Antibody Fv replacements against an EthD domain-containing protein

The starting design was an antibody Fv set against an EthD domain-containing protein from Leotiomycetes.

Target sequence: MAPPGLLWVNSKITSPQVSKDSFNKWYNQVHIPDIFASQGIESACRYKSTNPSADHPYLALYHIKDLDFLISAEFQAIPRTSTDYFPGPTHLCFDYAHFTSRIYEHIDTYEPDPVVSAAQRILISLL

Starting Fv: VH: QVQLVESGGGVVQPGGSLRLSCAASGFTFSYNNMHWVRQVPGKGLEWVAIIFNDEDFKYYADSVQGRFTISRDNSKKTLFLRMNSLRAEDTAVYYCAKFDQRVLALKYWGQGTLVTVSS VL: DIQMTQSPSTLSASVGDRVTITCRASQGVKNILAWYQQKPGKAPKLLIYKASNLASGVPSRFSGSGSGTEFTLTITSLQPEDFATYYCQQSYRPGTFGQGTKVEIK

This is the structural model for those sequences.
Amino acid sequence: MAPPGLLWVNSKITSPQVSKDSFNKWYNQVHIPDIFASQGIESACRYKSTNPSADHPYLALYHIKDLDFLISAEFQAIPRTSTDYFPGPTHLCFDYAHFTSRIYEHIDTYEPDPVVSAAQRILISLL
Amino acid sequence: QVQLVESGGGVVQPGGSLRLSCAASGFTFSYNNMHWVRQVPGKGLEWVAIIFNDEDFKYYADSVQGRFTISRDNSKKTLFLRMNSLRAEDTAVYYCAKFDQRVLALKYWGQGTLVTVSS
Amino acid sequence: DIQMTQSPSTLSASVGDRVTITCRASQGVKNILAWYQQKPGKAPKLLIYKASNLASGVPSRFSGSGSGTEFTLTITSLQPEDFATYYCQQSYRPGTFGQGTKVEIK
């Protein structure tokens, strides 16, 4: 079993055909639920850069129990299309946004108040 | 329809380097994850590496980690495997293969290219 | 690493025979198991995916069953063209292949 870790995903919209609101709605309502359906992700959270000039302003962080999941068939099968949120003919998110990823192995966790940290982890995993 | 054609195999000395190519056609290359799989002549199959369509998402078998580099050129619809520090046990036929999301398996394979590491 | 163990390593059979090949995983892989056929000098060909689904263009005499750790490939009426080596592969975690089963036609 591989160690636990973090999948760090930055993204930016690359087409005027997809609005910020539409992209984030797809991410929150379709993509993250699809990722959780693969059952390899422990938790997820999304962030937006406070810098209006950021090149990749969106960030998603995924806590992964077993990093070997990232090369599994289940991870590879996560849908990358949506007819509701990405125009045709492909409906493919990669035609309308650019994603960059980094993978980190877990080293250690600091939790000064375990009750608060458990609540934070639950909130992060809710979308 | 879907075609994968490997090239670049040959004979190389231990410690040498070689670059394999895989030309892809019949599908949208840039949307698809690609794999390398090898087979020692007369022996079984061994997965070597994967590269995802969306980034530098790359993973390697332990036996090749640090020596092999998978890469792709989406504009030329070509997959690559750069093999450095070659060893006798790297002697094999190297296949490129395409994963299919509906079947959850490597559905399409090239014909293979032979790499011989001869001391 | 999930180890895949096939048995037998080699089997001999006559045309018309029923042939059974087993594949055992060192830990559970759900149904994320494929079977491939490989003839000499050729690339592997997908036969069965998700443990029991027949790939397009594969004759109905081939079937697969199992889940978790034990899987079976069956050929119900062996034909001359079925002389080949068969491999299982799990893809639940870093894809690993069984060592192969060579089917020889008498």
């Amino acid at each position: 079993m591989a160690p636990p870790g973090l999948l760090w995903v930055n993204s930016k919209i690359t087409s005027p055909q997809v609005s910020k609101d539409s992209f984030n709605k797809w991410y929150n309502q379709v993509h993250i639920p699809d990722i959780f359906a693969s059952q390899g992700i422990e938790s997820a959270c999304r962030y937006k850069s406070t810098n209006p000039s950021a090149d990749h302003p969106y960030l998603a962080l995924y806590h992964i129990k077993d990093l070997d999941f990232l090369i599994s068939a289940e991870f590879q099968a996560i849908p990358r299309t949506s007819t509701d949120y990405f125009p045709g003919p492909t409906h493919l998110c990669f035609d309308y946004a650019h994603f960059t990823s980094r993978i980190y192995e877990h080293i250690d966790t600091y939790e000064p108040d375990p009750v608060v940290s458990a609540a934070q982890r639950i909130l992060i995993s809710l979308l | 329809q879907v075609q994968l054609v490997e090239s670049g195999g040959g004979v190389v000395q231990p410690g040498g380097s070689l670059r394999l190519s895989c030309a892809a056609s019949g599908f949208t290359f840039s949307y698809n994850n690609m794999h390398w799989v090898r087979q020692v002549p007369g022996k079984g199959l061994e997965w070597v590496a994967i590269i995802f369509n969306d980034e530098d998402f790359k993973y390697y078998a332990d036996s090749v980690q640090g020596r092999f580099t998978i890469s792709r050129d989406n504009s030329k619809k070509t997959l690559f495997l750069r093999m450095n520090s070659l060893r006798a046990e790297d002697t094999a036929v190297y296949y490129c293969a395409k994963f299919d999301q509906r079947v959850l398996a490597l559905k399409y394979w090239g014909q293979g290219t032979l790499v011989t590491v001869s001391s | 690493d999930i180890q895949m163990t096939q048995s037998p390593s080699t089997l001999s059979a006559s045309v018309g025979d029923r042939v059974t090949i087993t594949c055992r995983a060192s830990q559970g892989v759900k149904n994320i198991l494929a079977w491939y056929q490989q003839k000499p000098g050729k690339a592997p060909k997908l036969l069965i995916y998700k443990a029991s689904n027949l790939a397009s263009g594969v004759p109905s005499r081939f079937s697969g069953s199992g889940s978790g750790t034990e899987f079976t490939l069956t050929i119900t009426s062996l034909q001359p063209e079925d002389f080949a080596t068969y491999y299982c592969q799990q893809s639940y975690r870093p894809g690993t292949f069984g060592q192969g089963t060579k089917v020889e036609i008498k």

Numbering is sequential along each chain, and residues without a VH or VL label belong to the target. All structures and binding effects here were computed and would need testing at the bench.

The Fv sat over the target's largely helical stretch from D68 to A77. VH N33 and VH H35 hydrogen-bonded to Q76, CDR-H2 covered a mostly hydrophobic surface including I71, F75 and F94, and VL supplied salt bridges to D66 and E74. Each mutant was built on and compared with the baseline, the best design up to that point.

1. Replacing I with V at VH position 50, in CDR-H2, put the mutant behind in the prediction. The isoleucine had rested against I71 and Q76, whereas valine, one carbon shorter, made no lasting contact and probably could not reach. VH Y31 also lost its hydrogen bond to D95.

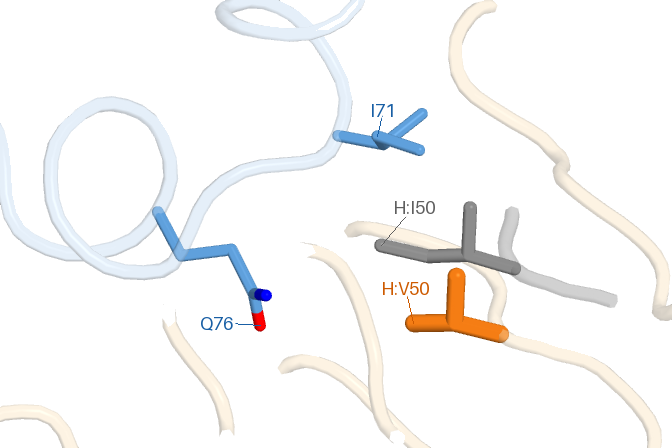
I to V at VH position 50 beside I71 and Q76, with the old side chain gray, the new one orange and target residues blue. These views use one predicted model apiece and draw its polar contacts as dashes; the description keeps to bonds found in a majority of the models.

2. Y to L at VH position 31 (CDR-H1), with E to G at VH position 55 (CDR-H2), came out behind. Leucine kept the tyrosine's contact with L92 but, lacking a hydroxyl, could not hydrogen-bond to D95. Glycine gave up the glutamate's faint contact with F99 and S101. Either replacement could have been responsible.

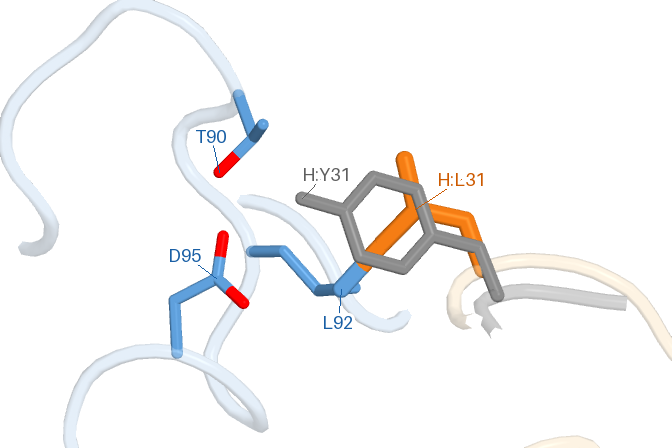
Y to L at VH position 31, with T90, L92 and D95.

3. The prediction placed F to M at VH position 52, paired with Y to L at VH position 59, behind the baseline. The phenylalanine had lain against F75 and Q76, and the tyrosine against L70, I71 and I103. The mutant could not be placed reliably, perhaps because smaller side chains covered this surface less well than rings.

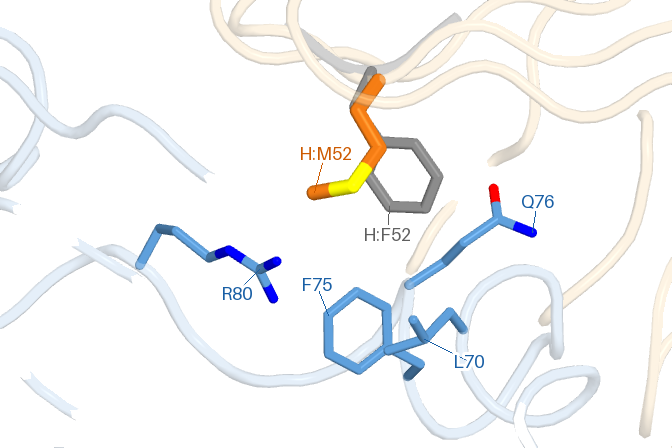
F to M at VH position 52, laid onto the earlier design's pose, with L70, F75, Q76 and R80.

4. S to R at VH position 30 and D to N at VH position 54 together came out ahead and became the baseline. Where serine had made no stable contact, arginine reached L92 and formed a salt bridge with D95. Asparagine kept the aspartate's contact with F94 while removing a negative charge. Both plausibly suited the area around acidic D95, though neither was tested alone.

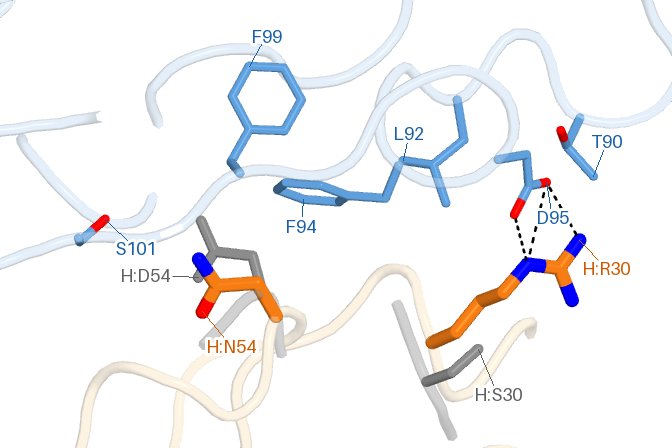
S to R at VH position 30 and D to N at VH position 54, with T90, L92, F94, D95, F99 and S101.

5. With F to Q at VH position 57, the mutant fell behind. In this baseline the ring leaned on I103, which the polar glutamine only grazed. The lost packing may have outweighed a hydrogen bond regained between VH Q101 and the Q76 backbone.

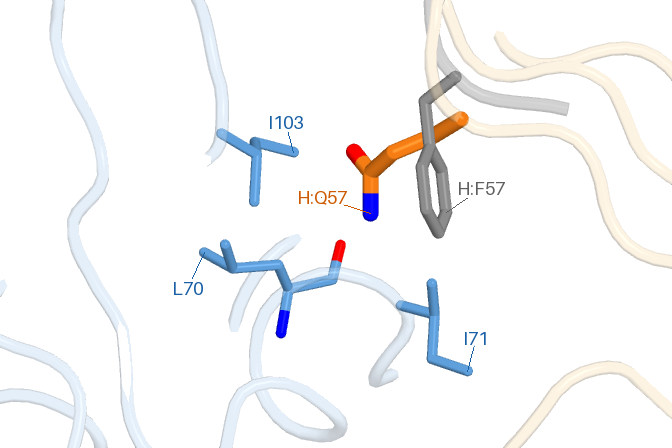
F to Q at VH position 57, with the old binder laid onto the new pose beside L70, I71 and I103.

6. N to M at VH position 53 came out ahead in the prediction and was carried forward. Methionine kept the asparagine's contact with F94 and extended to R80. A longer, nonpolar side chain probably fitted better between an aromatic ring and the hydrocarbon stem of an arginine.

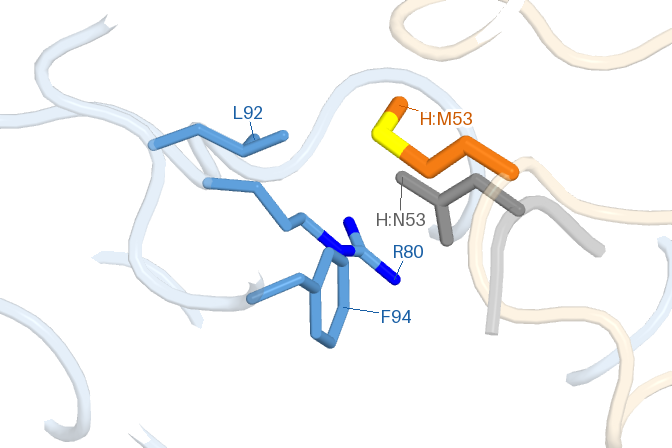
N to M at VH position 53, with R80, L92 and F94.

7. A mutant combining Y to R at VH position 31 with F to Q at VH position 99 (CDR-H3) finished behind. Arginine retained the tyrosine's contact with L92 but not T90. Glutamine traded the ring's packing on A73 and Q76 for a hydrogen bond to Q76, while VH H35 lost its own bond there. The new partner may have disturbed an already satisfied site.

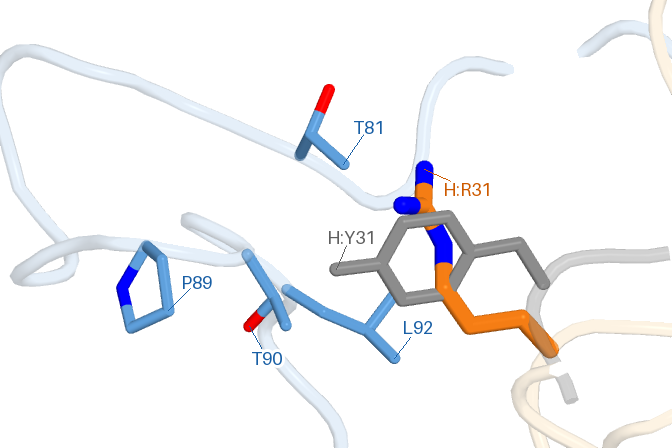
Y to R at VH position 31, with T81, P89, T90 and L92.

8. S to G at VL position 91, in CDR-L3, came out behind. The backbone hydrogen bond to A73 survived, as it needed no side chain. Elsewhere, VH W47 lost I71 and VH M53 lost R80, while VH D56 gained a bond to the S101 backbone. The local contacts did not explain the outcome.

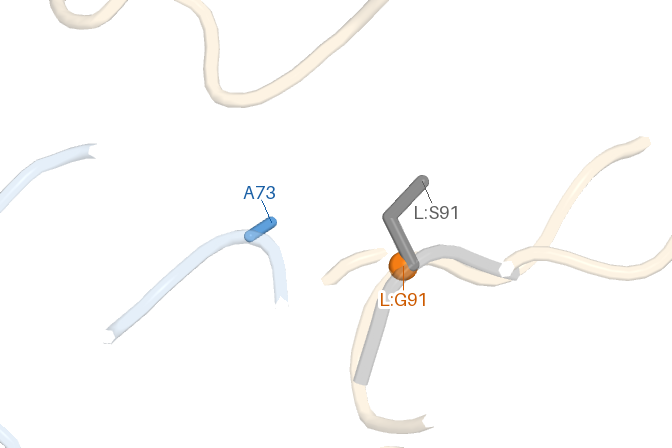
S to G at VL position 91, with A73.

9. M to T at VH position 53, plus F to Y at VH position 99, landed far behind in the prediction. No dependable pose emerged to show what became of the contacts with R80 and F94, or A73 and Q76. Threonine may have been too short, or the added tyrosine hydroxyl may have crowded the helix.

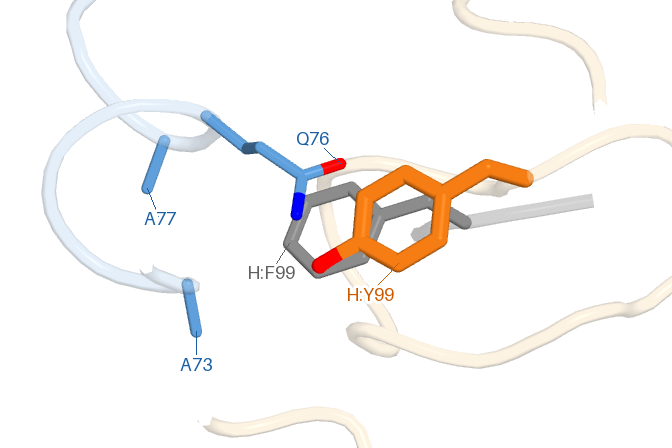
F to Y at VH position 99, with A73, Q76 and A77.

10. N to G at VH position 33 and Y to W at VH position 59 left the mutant far behind. Glycine removed the hydrogen bond to Q76. The bulkier tryptophan held I71 but lost the tyrosine's contacts with L70 and I103. Either loss could have mattered.

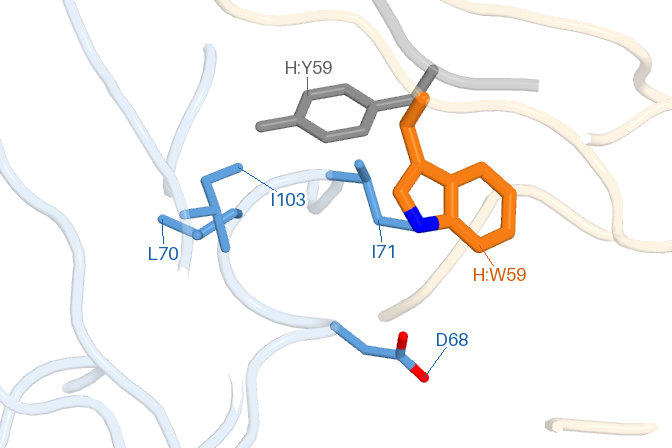
Y to W at VH position 59, with D68, L70, I71 and I103.

11. F to Q at VH position 57, now with G to P at VL position 95, came out ahead, and both entered the baseline. Glutamine only brushed L7, F75 and S101, where the ring had packed, and proline lightly met I71, which glycine had not. VH D56 gained contact with T100 and hydrogen bonds to the backbone and side chain of S101. Proline may have stiffened CDR-L3, but the baseline had also changed since mutant 5, so the cause remained uncertain.

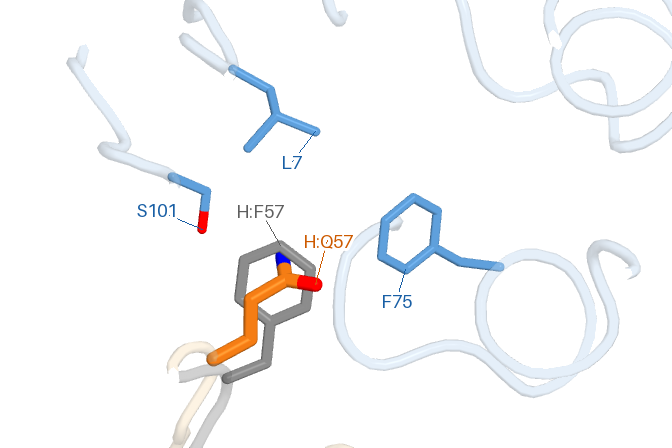
F to Q at VH position 57, with L7, F75 and S101.

12. The prediction put R to E at VL position 93 far behind. Arginine had lain along D66, D68 and F69, forming a salt bridge with D66. Glutamate instead brought negative charge close to both aspartates, making repulsion the likely cause. The VH D56 bonds to S101 also disappeared.

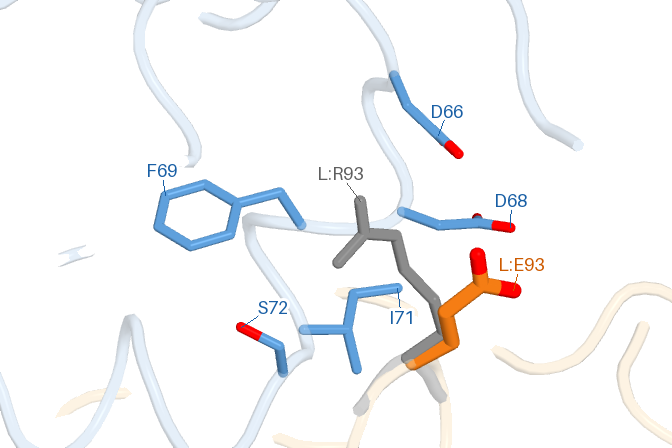
R to E at VL position 93, with D66, D68, F69, I71 and S72.

13. A to G at VL position 51 (CDR-L2), with P to R at VL position 94, came out about level and was not kept. Neither residue at VL position 51 engaged the target. Arginine preserved the proline's contacts with D68 and I71 and added a salt bridge to D68. That gain was possibly offset as VL D1 neared the like-charged D68, VL R93 lost packing on D66, and VH D56 lost its bond to the S101 side chain.

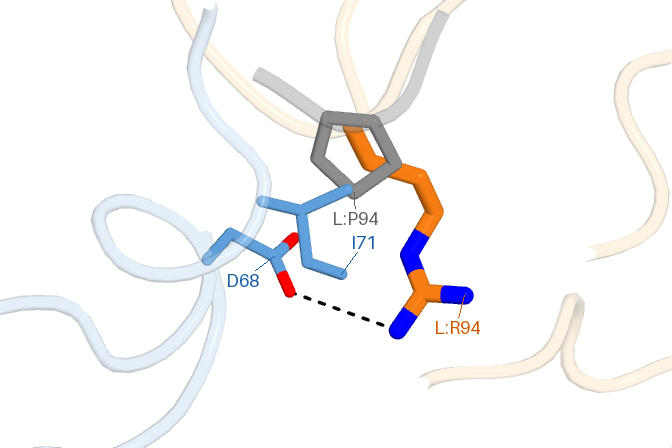
P to R at VL position 94, with D68 and I71.

14. S to G at VL position 91, repeated on the newer baseline, drew roughly even and was not adopted. The backbone bond to A73 again persisted. Set beside mutant 8, this suggested that the serine's value depended on the surrounding design.

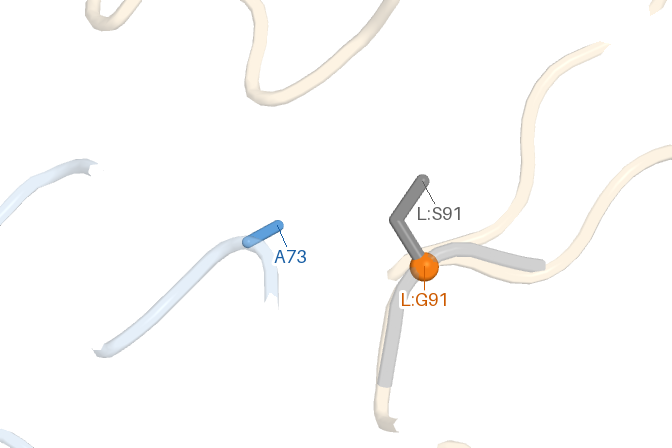
S to G at VL position 91 on the newer baseline, with A73.

Mutant 11 was the best overall, far ahead of the start in the prediction. It carried VH R30, VH M53, VH N54, VH Q57 and VL P95.

Final Fv: VH: QVQLVESGGGVVQPGGSLRLSCAASGFTFRYNNMHWVRQVPGKGLEWVAIIFMNEDQKYYADSVQGRFTISRDNSKKTLFLRMNSLRAEDTAVYYCAKFDQRVLALKYWGQGTLVTVSS VL: DIQMTQSPSTLSASVGDRVTITCRASQGVKNILAWYQQKPGKAPKLLIYKASNLASGVPSRFSGSGSGTEFTLTITSLQPEDFATYYCQQSYRPPTFGQGTKVEIK

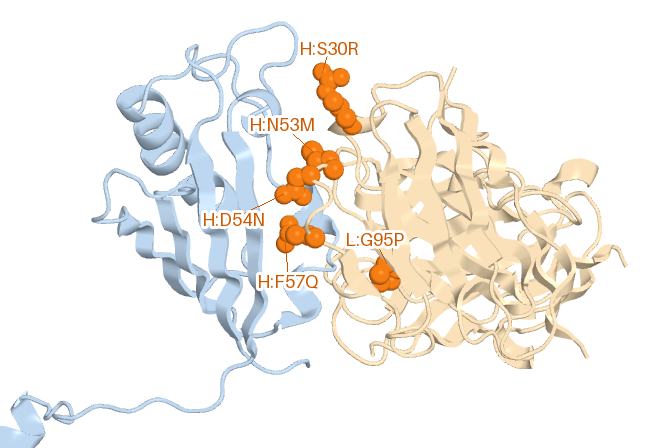
The final complex, with the target pale blue, the binder pale orange and side chains differing from the start as orange spheres.

The predictions favored positive charge facing the target's acidic residues, most clearly VL R93 at D66, with VH R30 at D95 and VL K30 at E74 following the same pattern. They also favored nonpolar side chains with enough reach: isoleucine at VH position 50 and methionine at VH position 53. The best design kept aromatics at VH positions 31, 52, 59 and 99, and hydrogen bonds from VH N33 and VH H35 to Q76 and from VH D56 to S101, though these were never replaced singly. The predictions argued against negative charge near D66 and D68, shortening VH I50, and removing the ring at VH position 57 on its own.